Q: Which surface does this nanobody cover on its target, a TonB family C-terminal domain-containing protein from Sphingomonas?

Target: MGSLMLVALAGAAVTYSGPTPIGDPLTWISWADYPSAALNAAKEGRTEIEISVDPTGHAARCRTVTSSGVTILDQMACAAFARRGKWEPTLDMAGKPIFAIYRQRVSWRLGNGQREAAITPPDMEVEVAKLPVPAADAKVVVRQIQRSDGSQETCDVVKPSPSAALNRAAYTVGAQLTATEPIGDAAGQLVRGARWRTIEFVEKGATPPSK

Starting nanobody: QVQLVESGGGLVQPGGSLRLSCAASGSISSIYAMGWYRQAPGKQRELVAHITSGGSTNYADSVKGRFTISRDNAKNTVYLQMNSLKPEDTAVYYCNEMGRYRLGGGYIPLDIGDSWGQGTQVTVSS

A: It covers a strand around target Glu127, a helix around Ala169 and nearby loops, initially through its CDR3 loop. Numbering is sequential along each chain, rather than by an antibody scheme. All structures and binding outcomes here are computed, and none has been tested experimentally.

Q: The first trial makes the binder replacements L110V and D111E in CDR3. How does recognition change?

A: It is predicted to worsen, so the start remains the working design. Val110 still rests on the target helix but loses leucine's reach to target Val126. Glu111, like the aspartate, only grazes target Ala169. Binder Tyr32 gains contacts with target Glu127 and Lys204, apparently without compensating.

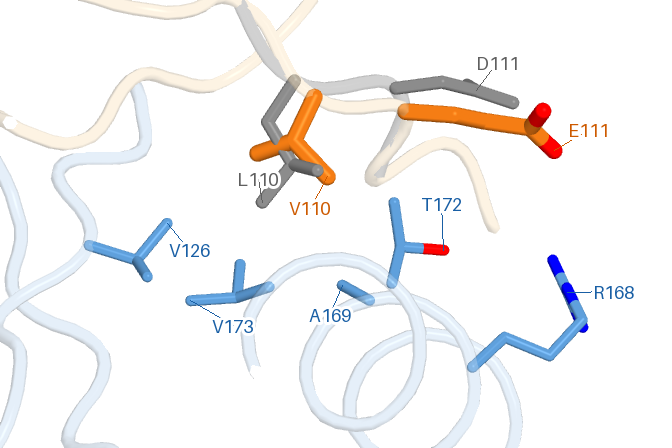
L110V and D111E near target Val126, Arg168 and Ala169, with old side chains gray, new ones orange and target residues blue. Each close-up shows one of several predicted models, with close polar atoms joined by dashes; only those that persist from model to model count as bonds in the text.

Q: Does E97G with G99R, also in CDR3, make a stronger binder?

A: No, a far weaker one is predicted, with no reliable pose. Glycine cannot keep Glu97's salt bridge to target Lys204, and arginine may crowd the spot where Gly99 skims the target strand.

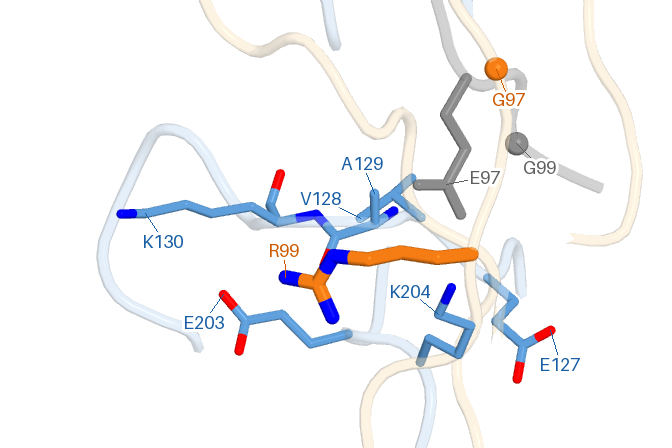
E97G and G99R laid onto the earlier pose, near target Glu127, Val128 and Lys204.

Q: Is binding worse with L110V, D111E and I112V together?

A: No, it is predicted to improve, and this becomes the working design. Val112 keeps isoleucine's contact with target Val128, but the pose shifts. Binder Glu111 now forms a salt bridge with target Arg168, which also hydrogen-bonds to binder Gly113's backbone. Binder Ser30 pairs backbones with target Ala206, while Glu97 loses its salt bridge. Only I112V separates this from the first trial, so the smaller side chain plausibly permits the new fit.

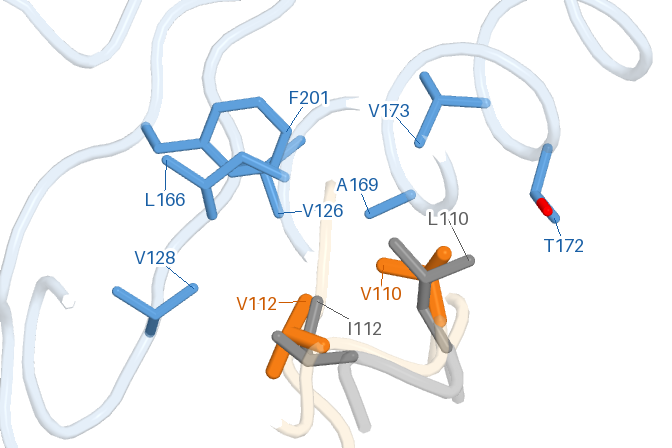
L110V and I112V near target Val126, Val128 and Ala169.

Q: True or false: S29V in CDR1, with Y107F and V112E in CDR3, boosts affinity.

A: False; predicted affinity falls sharply, and the pose becomes uncertain. Binder Ser29 and Tyr107 make only glancing contacts, so the likeliest cause is putting a charge where Val112 meets the target's nonpolar Val128.

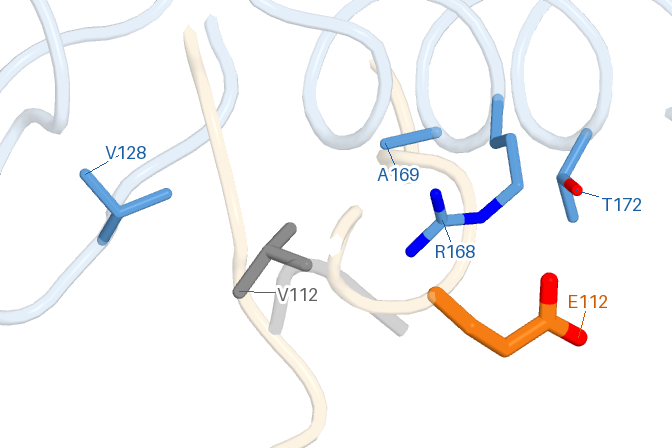
V112E laid onto the earlier pose, near target Val128 and Arg168.

Q: Do Y32F in CDR1 and P109F in CDR3 leave the target more firmly bound?

A: Yes, more firmly in the model, and both join the working design. Phe32 gives up tyrosine's hydrogen bonds to target Glu127 and the Lys204 backbone but keeps its packing there. Position 109 has no lasting contact either way, and binder Gln1 gains a hydrogen bond to target Lys130's backbone. The hydroxyl seems dispensable, though these contacts do not clearly explain the gain.

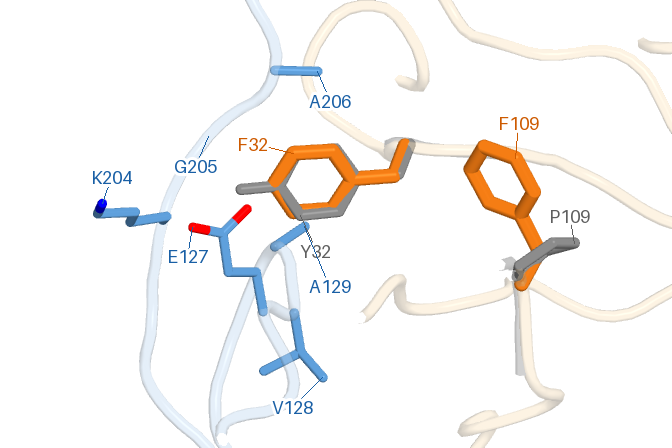
Y32F and P109F, with target Glu127, Val128 and Lys204.

Q: How do I31L, E97K and G99T change affinity?

A: They probably lower it greatly, and no convincing pose emerges. Binder Ile31 and Gly99 only brush the target, and Glu97 has no stable contact, so lost contacts explain little. Threonine may strain a loop that needs glycine's flexibility.

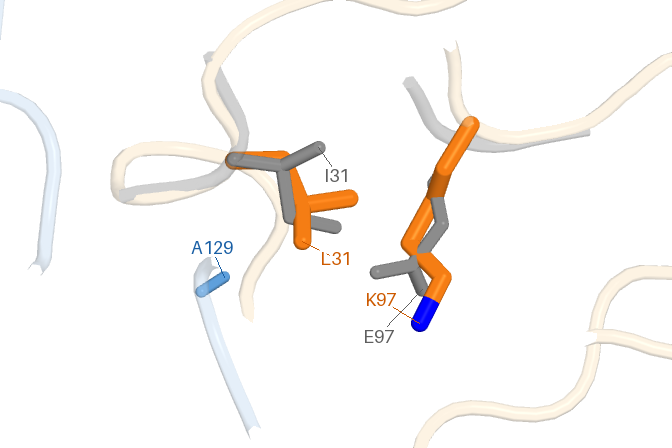
I31L and E97K laid onto the earlier pose, near target Ala129.

Q: What do G99A and Y101F do to recognition?

A: Predicted recognition worsens greatly, leaving no dependable pose. Binder Tyr101 lies against target Met124, Val126 and Val173, which phenylalanine should also suit. That casts suspicion on even a methyl group at 99, although losing the hydroxyl could matter too.

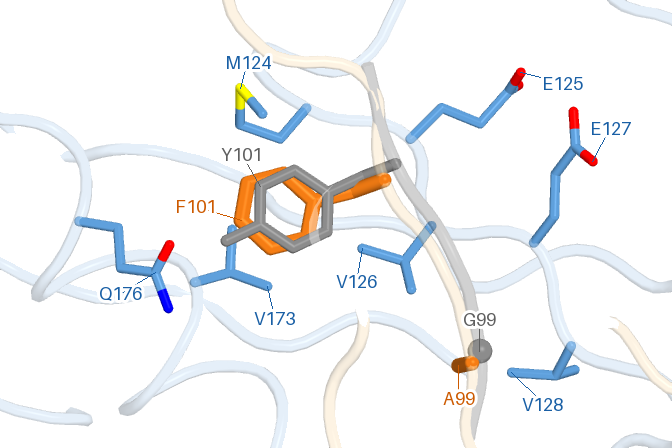
Y101F and G99A near target Met124, Val126 and Val173.

Q: Is the variant with F32V and G99D stronger?

A: No, it is predicted to be far weaker. Val32 loses the ring's broad contact with the target, and the binder docks differently, with Asp99 against target Trp31. An acid at 99 may be unwelcome beside target Glu127 at the original site.

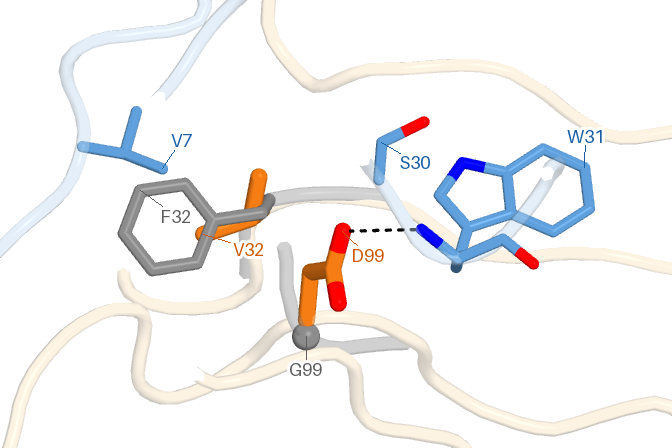
F32V and G99D, with the old binder laid onto the new pose near target Ser30 and Trp31.

Q: Do S30I, G99W and E111Q make it a worse binder?

A: Yes, far worse by prediction, with no trustworthy pose. Glutamine lacks the charge for Glu111's salt bridge to target Arg168, tryptophan may not fit at 99, and isoleucine might disturb Ser30's backbone pairing with target Ala206. Their effects cannot be separated.

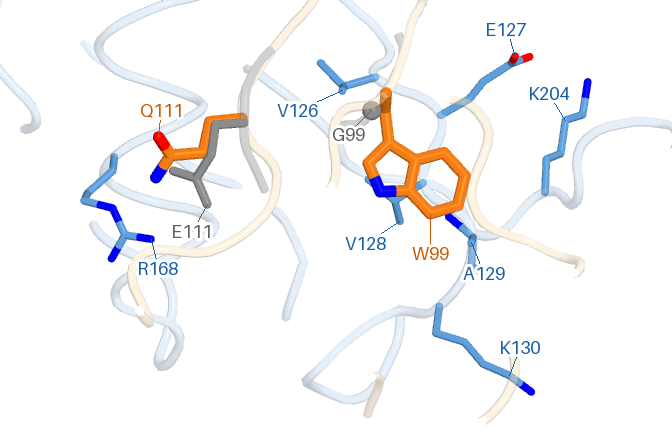
G99W and E111Q laid onto the earlier pose, near target Glu127, Val128 and Arg168.

Q: True or false: I31F in CDR1 with I108Q in CDR3 raises affinity.

A: True; predicted affinity rises, and both enter the working design. Phe31 settles against target Ala129, which isoleucine only brushed, while position 108 still has no lasting contact. Binder Ser30's backbone hydrogen bond moves from target Ala206 to Lys204, Gln1's bond disappears, and Phe32 leaves target Gly205. Added nonpolar packing may explain the gain, but neither replacement is tested alone.

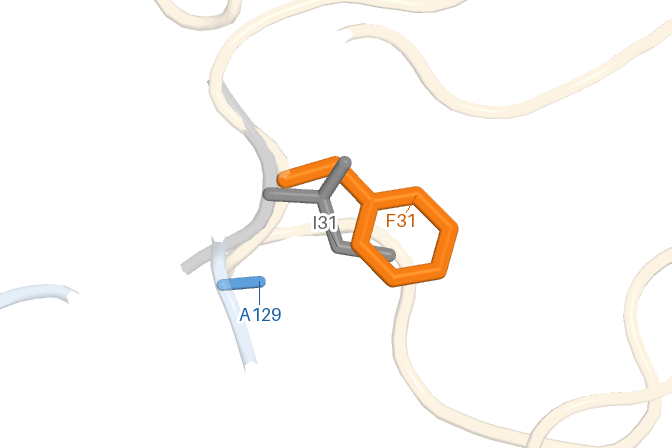
I31F beside target Ala129.

Q: Is the target held more firmly with S30I and E97I?

A: No, less firmly in the model. Ile30 loses the backbone hydrogen bond to target Lys204, and Ile97 loses glutamate's faint contact with target Ala129. Isoleucine has the same backbone groups as serine, so the missing bond suggests the loop is repositioned.

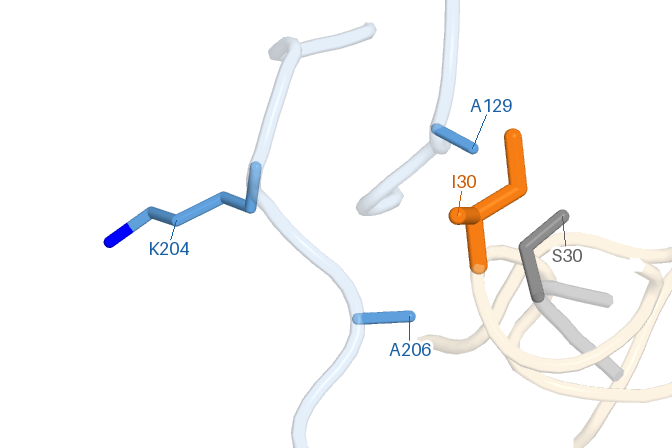
S30I near target Ala129, Lys204 and Ala206.

Q: What happens to affinity with R100L, R102M and D114I, all in CDR3?

A: It probably drops steeply. Binder Arg100 grips target Glu127 through backbone pairing, packing and a salt bridge. The variant sits elsewhere, with Leu100 and Met102 on target Leu26, and Ile114 pairing backbones with target Arg109 and Gly111. Trading charges for nonpolar groups plausibly removes that anchor.

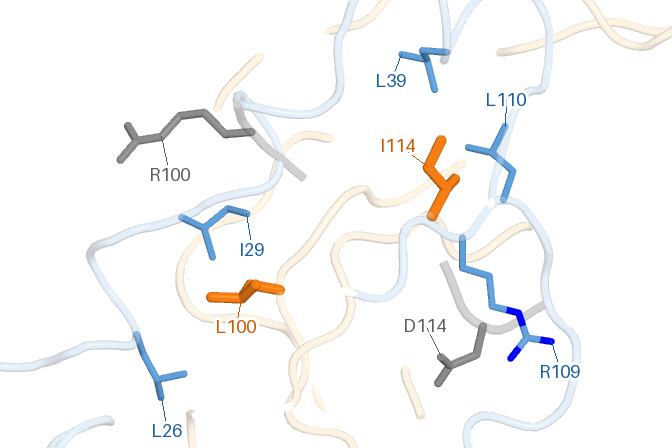
R100L and D114I, with the old binder laid onto the new pose near target Leu26, Ile29 and Arg109.

Q: How do F32E and R100H alter recognition?

A: It is predicted to become much worse. His100 keeps the backbone pairing with target Glu127 but loses the salt bridge, while Glu32 brings a like charge close to that same glutamate. Attraction apparently gives way to repulsion, and binder Ser30 also loses its hydrogen bond.

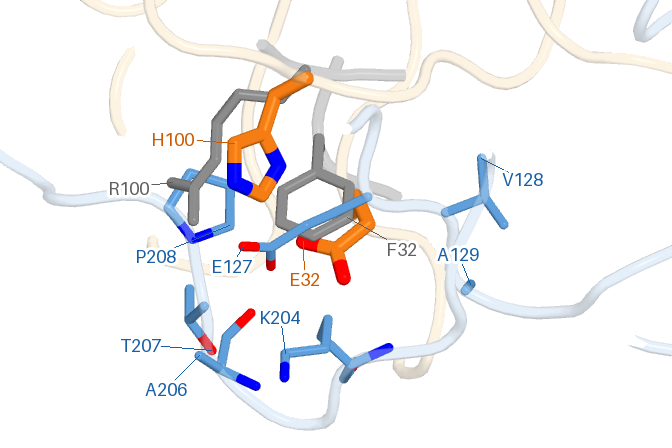
F32E and R100H near target Glu127, Val128 and Pro208.

Q: Do S30Y and R100N give a stronger binder?

A: No, the prediction is far weaker, without a settled pose. Short, neutral asparagine cannot reproduce Arg100's salt bridge to target Glu127, and bulky tyrosine may disrupt Ser30's backbone bond to target Lys204.

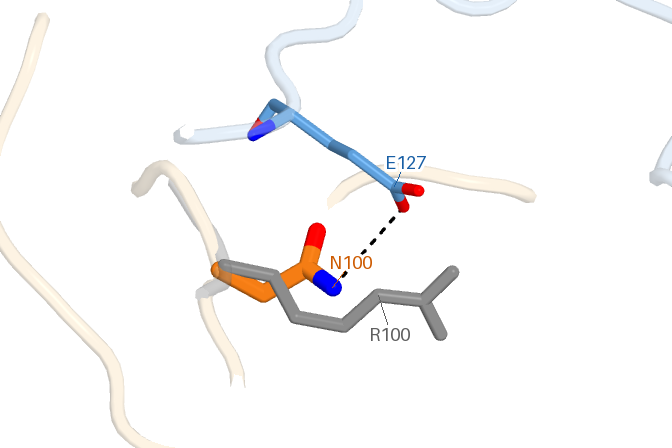
R100N beside target Glu127.

Q: Is binding worse after F32L, E111D and D114F?

A: No, it is predicted to be about the same, so the working design stays. Leu32 covers the ring's partners plus target Ala129, Asp111 keeps the salt bridge to target Arg168, and position 114 remains peripheral. Binder Ser30's hydrogen bond is lost, but preserving nonpolar bulk at 32 and charge at 111 seems sufficient.

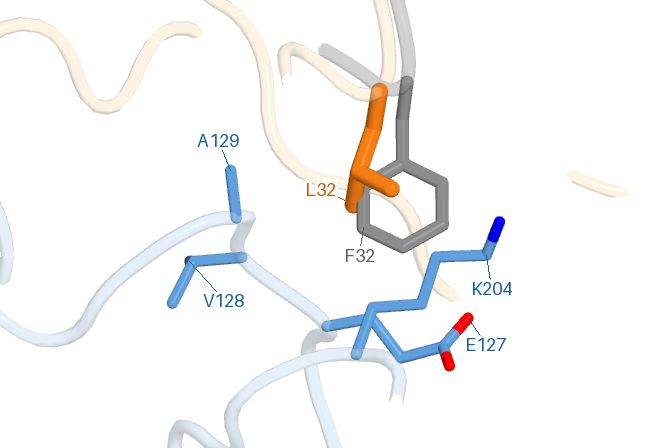
F32L near target Glu127, Val128, Ala129 and Lys204.

Q: True or false: Y101N with L103V in CDR3 increases affinity.

A: False; computed affinity falls a long way. Asn101 still meets target Met124 and Val126 but misses Val173, and Val103 loses leucine's contact with target Gln176. Both appear too short to reach the helix, and a new hydrogen bond from binder Gln108 to Gln176 does not compensate.

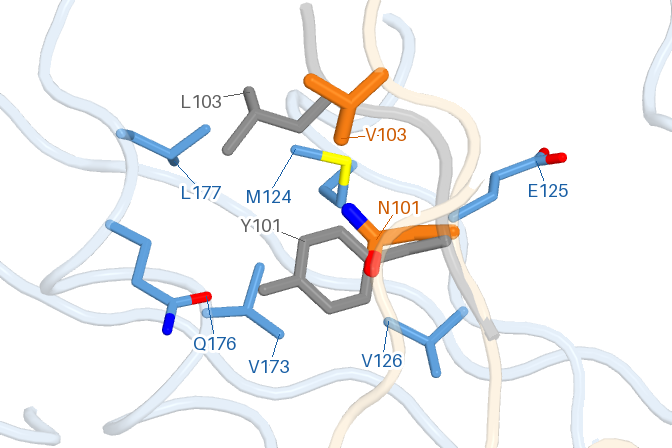
Y101N and L103V near target Met124, Val173 and Gln176.

Q: Do Y107R and D114L tighten the hold on the target?

A: No, the modelled hold is much weaker and the pose changes. Arg107 loses tyrosine's light contact with target Glu127, while Leu114 moves along the target helix to Thr172, Val173 and Gln176. The original contacts are too slight to explain this readily.

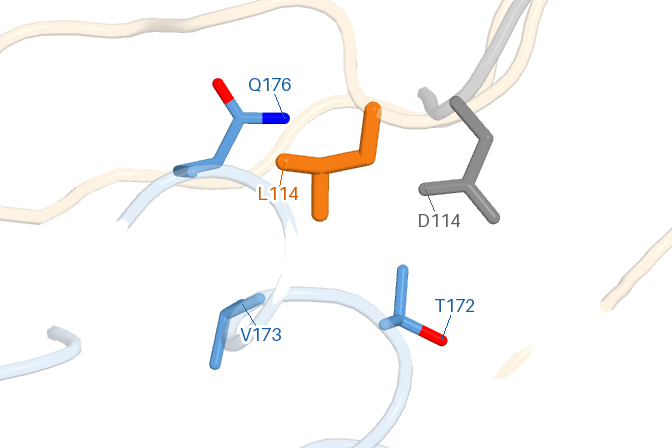
D114L, with the old binder laid onto the new pose near target Thr172, Val173 and Gln176.

Q: Which design is best overall?

A: The one carrying I31F, Y32F, I108Q, P109F, L110V, D111E and I112V. It is predicted to bind far better than the start, with a confidently modelled interface.

Final nanobody: QVQLVESGGGLVQPGGSLRLSCAASGSISSFFAMGWYRQAPGKQRELVAHITSGGSTNYADSVKGRFTISRDNAKNTVYLQMNSLKPEDTAVYYCNEMGRYRLGGGYQFVEVGDSWGQGTQVTVSS

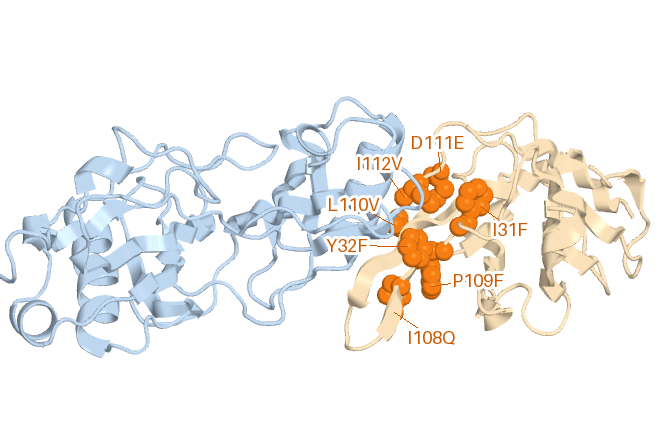
The final complex, with the target pale blue, the binder pale orange and side chains that differ from the start as orange spheres.

Q: What does this target want from a binder?

A: The predictions favor nonpolar packing supported by complementary charges: binder Arg100 against target Glu127, and an acid at binder 111 against target Arg168. Binder Tyr101 bridges the target's strand and helix, with Leu103 reaching target Gln176. Compact valines at binder 110 and 112, in combination, suit the helix and target Val128. In CDR1, the models favor phenylalanine at 31 and phenylalanine or leucine at 32. Binder Ser30 and Gly113 add backbone hydrogen bonds.

They disfavor acids at binder 32 or 112, bulky residues at 30, shorter ones at 101 and 103, and any tested substitute for Arg100. Every variant replacing binder Gly99 also fares far worse in the models. Because these replacements come in groups, the preferences at individual positions remain inferences.